The target was a bacterial DUF1330 domain-containing protein.

Target sequence: MSKIYQVVTYLEINDDAALARYAELAGPAISAAGGRFISRGLPVGTQELGQITRTVIIEWDDLDTAKQGFSSPAYKKALSLLGNSAKRDIRYLEAIGHA

Starting nanobody sequence: EVQLVESGGGLVQAGGSLRLFCAASGFVFEYYLMAWLRQAPGKRREWVADIVTRGTTNYADSVKDRFTISRDNAKNTVSLQMNSLKPEDTAIYFCARLAMGVNYNLPDLDKRYAYWGQGTQVTVSS

In silico complex, binder last:
């Protein structure tokens, strides 16, 4: 069974203070649900259309675990702090290799 | 409001050293790439160095091995240690914050960096 990588890129940040408060709650909520942060921050390099925007990579055992995590009360509380403070592109990819 | 205030400039003899400081406020400092730019008299503004949140640094070839950029995320400051100064380093030095939605290859520095301060003058005499 292949692991799942969640890739989050921030297309807009309209209120970075609100984003910071979201992150304070979202990080623990994601970790408690089984998400493992692989990388988080700004790209140190870009090519072609790549943009220097906040990017997060989270590993999950499977997509159902991720969906359950994002339905949790702890995550929903964090999400309410985010509101419309950012616009994100979120994608889930299968890992190359073995589960 | 975003504010960037540079300090530490001055007159120094060739071969000497200076340390520039930048105090940042009005934004979540650790979310942004920070940079030093400079503009010599009659010249276009040029990029000198940048630093991402966790300390990865990049330098213009002309200052590599002589200048060191650093940041303190707890104090919201960026520093530029300038060693082995040359008359060619004479310029106004600006602390700058990256614009959203840009890449490292955007040639127009005024579009690449959305905010910068009033600058601090560095003059290197021969």

All structures and effects on binding described here were computed, not measured.

The first design made the edit T56Y in CDR2 (numbering is sequential along each chain), where the threonine rested against the target's V44. It scored above the starting nanobody and became the parent. The tyrosine still met V44, perhaps covering it more fully. Elsewhere, binder L33 and V52 reached target I52 and L42 respectively, and binder R54 no longer sat near the like charge of target R40, although CDR3 gave up some contact with I52.

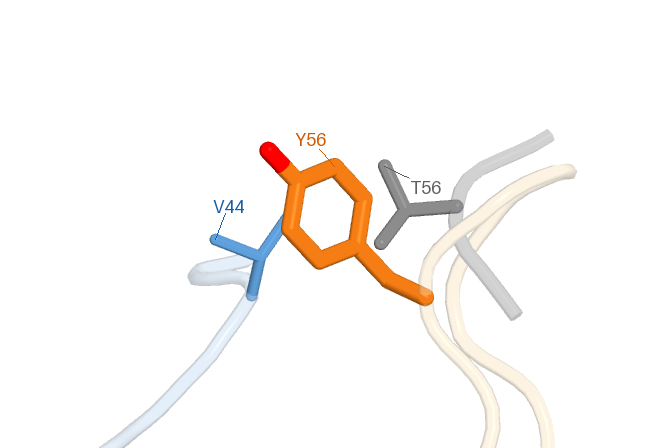
T56Y beside target V44, with the old side chain in gray, the new one in orange and target residues in blue. Throughout, dashed lines are the polar contacts of just the one model drawn; the text follows the consensus of the predictions, so the two can differ.

Next came F27I in CDR1 with N103P in CDR3. F27 only grazed target D16, while N103 hydrogen-bonded to the backbone of target E48. The pair was predicted to strengthen binding, and both edits were kept. I27 remained marginal, P103 lay against target L49, and binder Y31 gained contact with target I13 and a hydrogen bond to the backbone of target A20. Proline may have steadied the loop, but either edit could have been responsible.

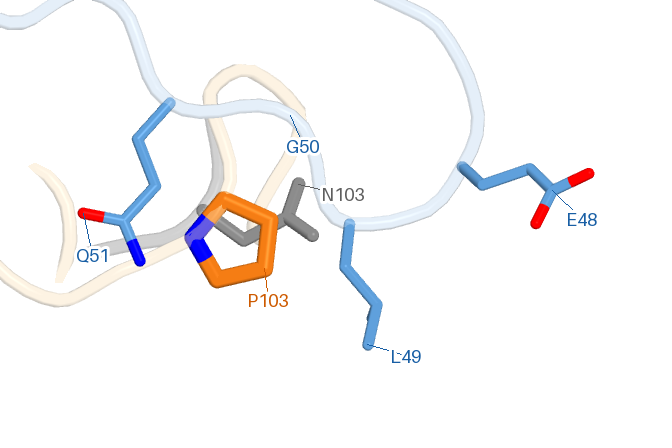
N103P near target E48, L49, G50 and Q51.

Y56T then restored threonine where the tyrosine lay against target V44. This design scored below the parent. Threonine still reached V44, but binder V52 no longer did, suggesting that the larger ring supported a more complete hydrophobic patch.

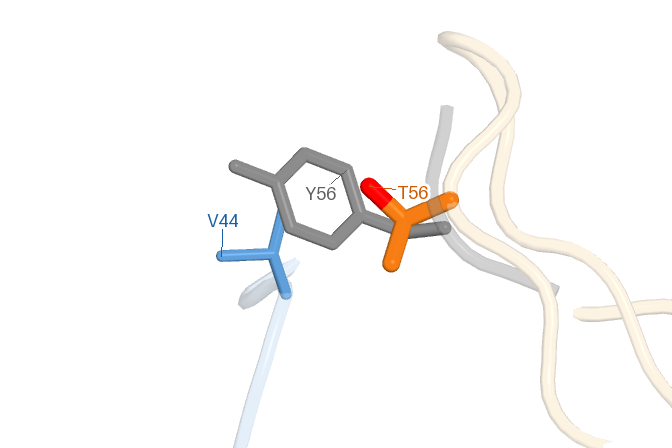
Y56T beside target V44.

In CDR3, Y104L replaced a tyrosine that leaned on target I52 and shared a backbone hydrogen bond with target G50. Predicted binding weakened. Leucine found no lasting contact, and binder P103 lost target L49. Although leucine can form the same backbone bond, the aromatic ring was probably needed to hold this stretch in position.

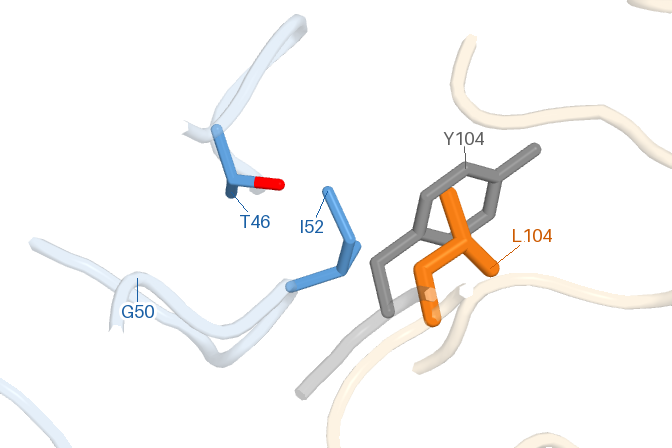
Y104L with target T46, G50 and I52.

I27F and L106Y were tried together. I27 lightly brushed target D16, and L106 in CDR3 had no consistent partner on the target. The design scored below the parent. Neither aromatic ring added a contact, and binder Y31 lost its hold on target I13 and A20. Extra bulk at 27 may have shifted CDR1, though an effect of L106Y could not be excluded.

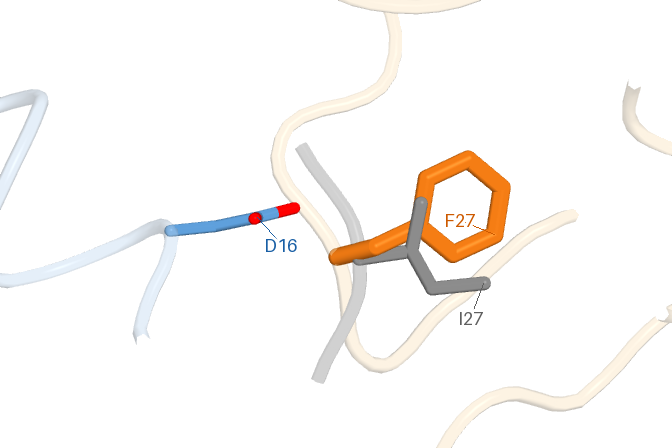
I27F beside target D16.

G101R and V102T changed neighbours in CDR3. The glycine's backbone hydrogen-bonded to target Q51, which the valine just skimmed. Together the edits were predicted to weaken binding. R101 formed a salt bridge with target E12 and a hydrogen bond to the backbone of target L11, but also approached the positive charge of target K87, while T102 stayed peripheral. Binder P103 lost target L49, and binder Y104 lost its bond to target G50. Repulsion and a displaced loop plausibly outweighed the new bonds.

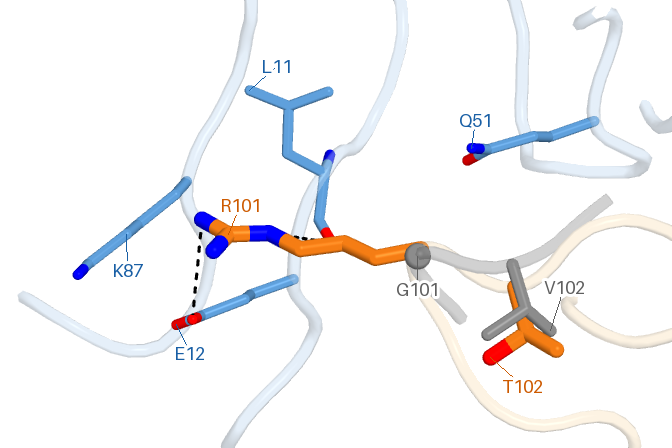
G101R and V102T among target L11, E12, Q51 and K87.

Another design combined Y56T with M100N. Y56 covered target V44, and M100 in CDR3 nestled among target Y10, L11, E12, I13 and T53. It scored far below the parent. T56 kept V44, but N100 made only glancing contact with I13 and T53, and binder Y31 and V52 also lost contacts. Since Y56T alone had cost less, the short, polar asparagine was probably a poor substitute for methionine against these strands.

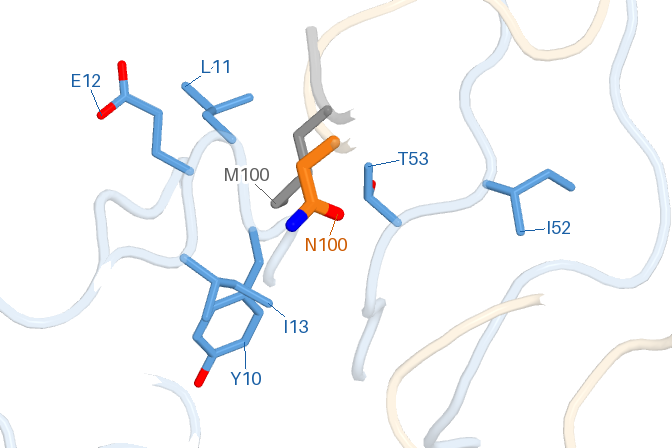
M100N with target Y10 to I13, I52 and T53.

I27N and M100F altered the isoleucine at the fringe of target D16 and the methionine lying across target Y10 to I13 and T53. Binding was predicted to weaken. F100 retained the methionine's partners, N27 settled against target D16 and A17, and binder R97 gained a salt bridge to D16. However, hydrogen bonds from binder V28 to target D16 and from binder Y31 to target A20 disappeared. This mixture of gains and losses did not identify which edit was costly.

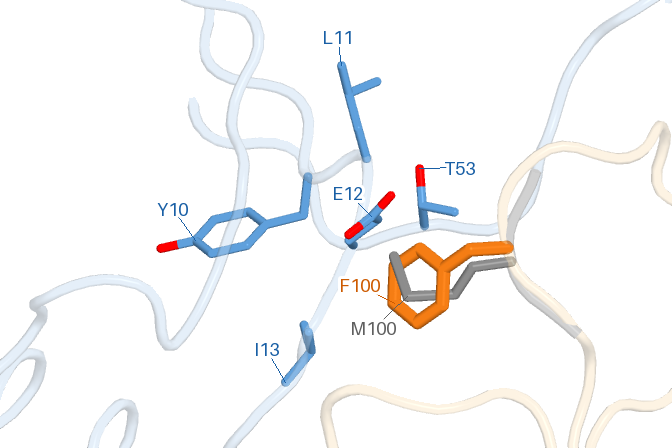
M100F against target Y10 to I13 and T53.

L98K put lysine in place of a CDR3 leucine that touched target I52. The result fell below the parent. K98 made no stable contact, and further along the loop P103 lost target L49 and Y104 lost its bond to target G50. A charged group likely had little to gain beside a hydrophobic isoleucine and may have unsettled the loop.

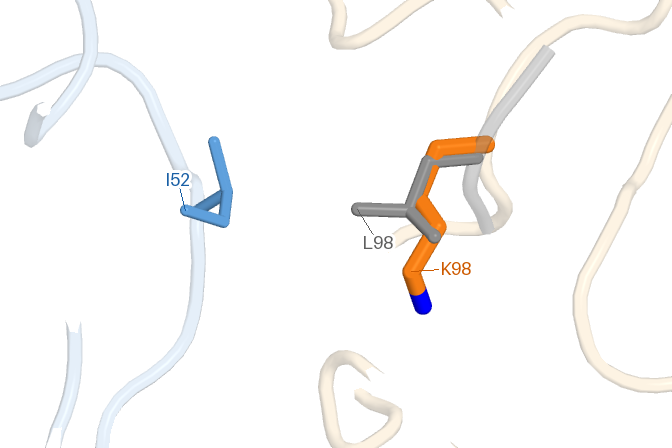
L98K beside target I52.

P103R exchanged the proline resting on target L49 for arginine. The design scored about level with the parent, which was retained. Arginine also lay against L49, presumably through the nonpolar part of its side chain, so this contact did not seem to require proline's ring.

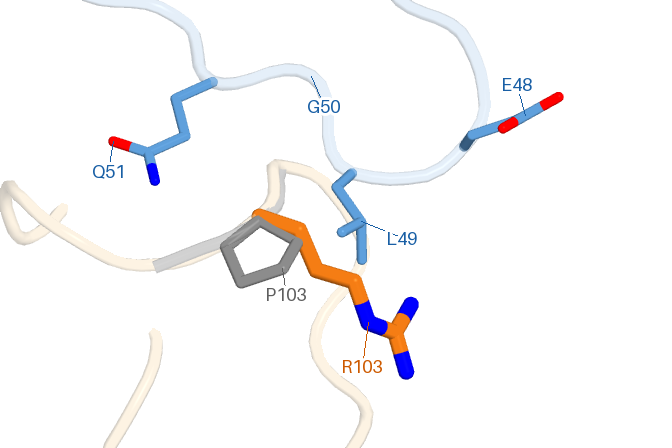
P103R near target E48 to Q51.

Y31L was paired with V102T. In CDR1, Y31 contacted target I13, D16, L19, A20 and R54 and hydrogen-bonded to the A20 backbone, whereas V102 hardly reached target Q51. The edits were predicted to weaken binding. L31 kept only D16 and L19, and T102 was as marginal as the valine. Losing the tyrosine's broad ring and hydroxyl seemed the likelier cause, although that edit was not tested alone.

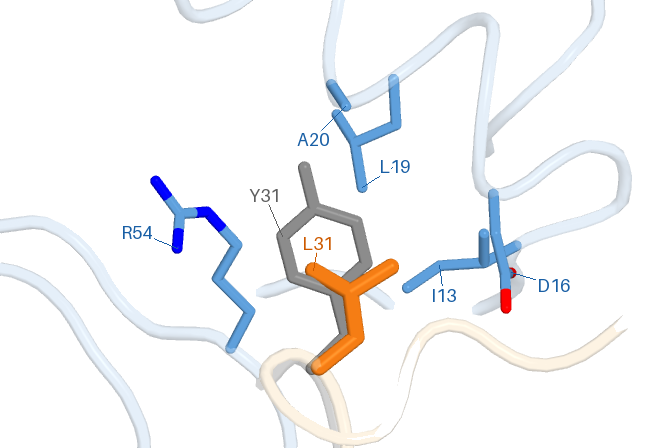
Y31L among target I13, D16, L19, A20 and R54.

M100P placed proline where methionine spanned target Y10 to I13 and T53. It scored below the parent. Proline merely brushed Y10, L11 and T53, and binder Y31 came away from target D16 and A20. The compact ring probably lacked the necessary reach and may also have constrained the backbone awkwardly.

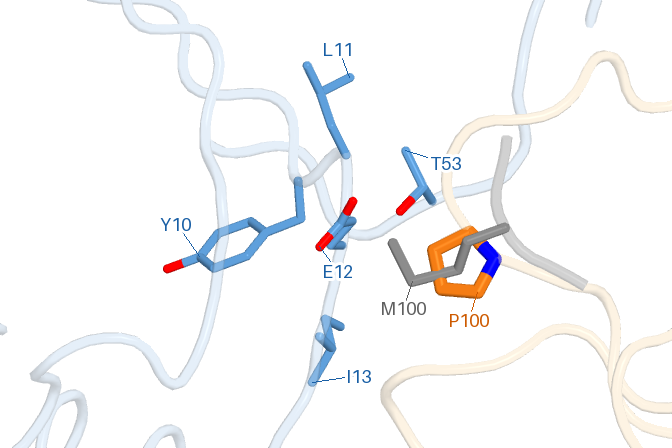
M100P against target Y10 to I13 and T53.

I27F returned alongside P103S, changing residues that skimmed target D16 and rested on target L49, respectively. Predicted binding was weaker. Both contacts persisted, but binder Y31 lost target I13 and A20, just as in the earlier design containing I27F. That repetition pointed to phenylalanine disturbing CDR1, without clearing the serine.

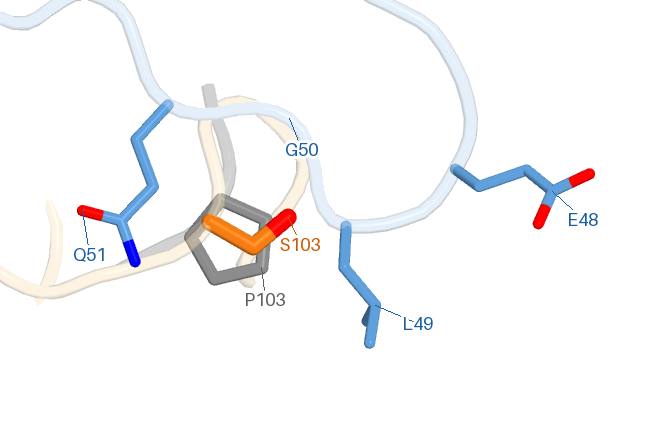
P103S near target E48 to Q51.

L33K changed a CDR1 leucine that sat against target I52. This single edit was predicted to weaken binding greatly. Lysine still touched I52, while binder Y31 lost target D16 and A20. The likely penalty was partial burial of a charge in a hydrophobic patch, which a preserved contact would not offset.

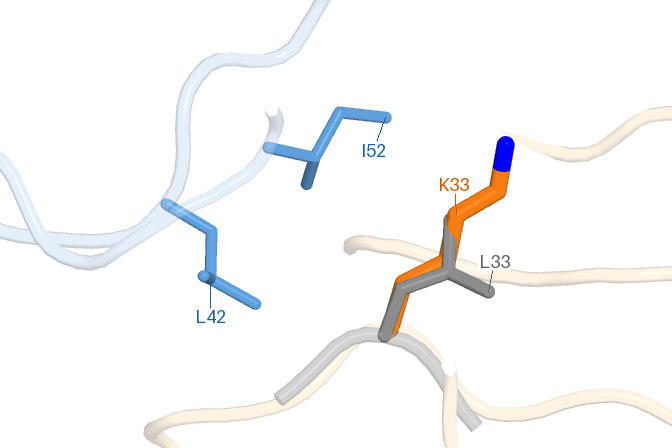
L33K with target L42 and I52.

M100N was then combined with V102R, replacing the methionine on target Y10 to I13 and T53 and the valine at the edge of target Q51. The design came in below the parent. N100 held only E12, and R102 did no more than graze Q51. Again, the loss of a long nonpolar side chain at 100 offered the simplest explanation.

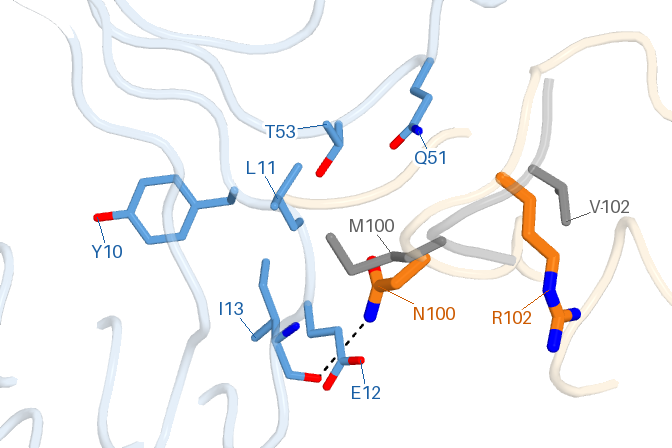
M100N and V102R with target Y10 to I13, Q51 and T53.

V28I and Y56R came next. V28 in CDR1 touched target D16 and hydrogen-bonded to it through its backbone, while Y56 lay on target V44. The combination was predicted to weaken binding. I28 kept the bond and extended to target L19 and A20, and R56 still met V44, but binder Y31 lost target I13, D16 and its bond to A20. Arginine may have suited the nonpolar V44 less well than tyrosine, though the contacts alone did not settle this.

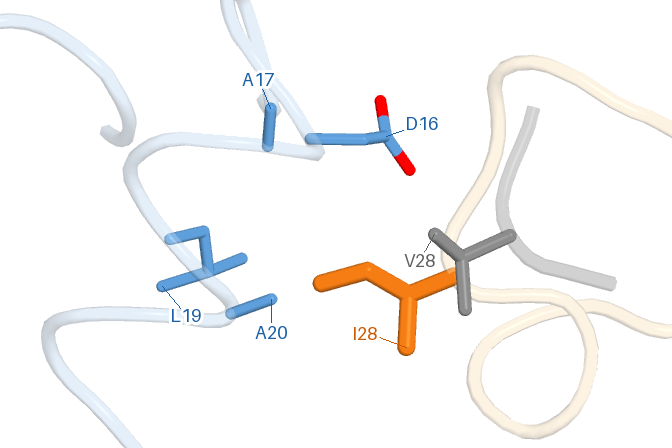
V28I with target D16, A17, L19 and A20.

V28I was also tried with L98M, changing the valine on target D16 and the leucine on target I52. This design scored above the parent and replaced it. I28 again reached target L19 and A20, and M98 preserved a nonpolar contact with I52. Binder I27 closed onto D16, and binder Y31 hydrogen-bonded to target R54 while shedding the same contacts as in the preceding design. Fuller coverage of the target helix and methionine's flexibility could each have helped. The comparison also made Y56R the likelier liability before.

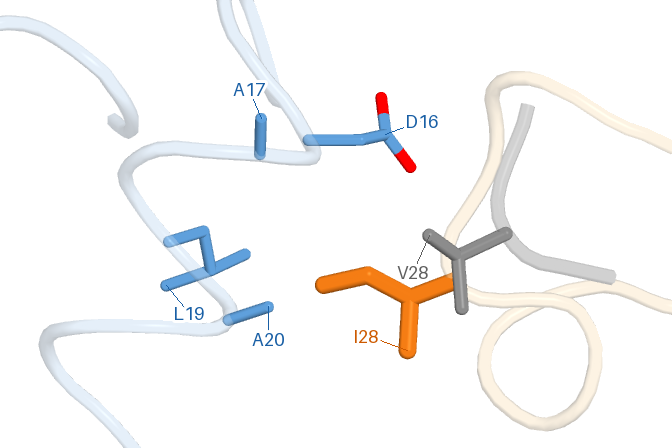
V28I beside the target helix at D16, A17, L19 and A20.

On this parent, Y56T and V102R replaced the tyrosine against target V44 and the valine that just reached target Q51. Predicted binding weakened, and neither edit was kept. The contacts were essentially unchanged and did not explain the result, although it agreed with the earlier preference for tyrosine at 56.

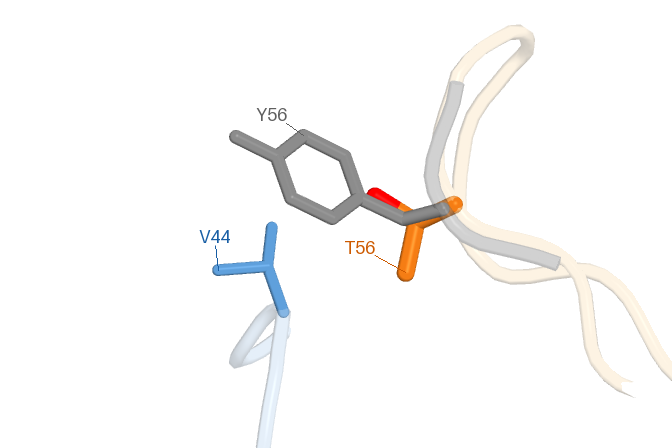
Y56T next to target V44.

The best design overall was the one made with V28I and L98M, which also carried F27I, T56Y and N103P. It scored far above the starting nanobody, and its interface was predicted with moderate confidence.

Final sequence: EVQLVESGGGLVQAGGSLRLFCAASGIIFEYYLMAWLRQAPGKRREWVADIVTRGYTNYADSVKDRFTISRDNAKNTVSLQMNSLKPEDTAIYFCARMAMGVPYNLPDLDKRYAYWGQGTQVTVSS

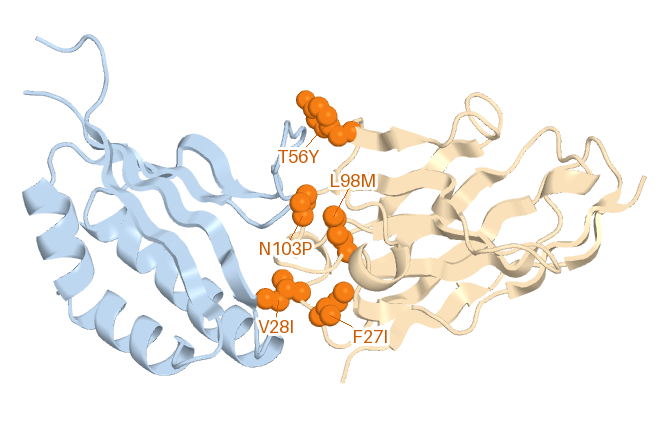
The whole final complex, with the target in pale blue, the binder in pale orange and side chains that differ from the start as orange spheres.

Taken together, the predictions favored a largely hydrophobic interface secured by hydrogen bonds. Against the target helix bearing D16, L19 and A20, they favored branched aliphatic side chains at binder 27 and 28, though these edits were only tested in combinations. They also favored tyrosine at binder 31, which bonded to target R54, beside the unedited binder Y32, which bonded to target D16. Along the target strand from Y10 to I13, long, flexible methionine at binder 100 fared best.

Around target I52, the preference was for nonpolar side chains at binder 33 and 98 and tyrosine at 104, whose backbone bonded to target G50. Target V44 was best served by tyrosine at binder 56, while target L49 accepted either proline or arginine at binder 103. The predictions argued against lysine at binder 33 or 98, short side chains at 100, and removing the aromatic rings at 31, 56 or 104. They also gave no support to trading binder G101 for a salt bridge when the rest of CDR3 lost contacts in exchange.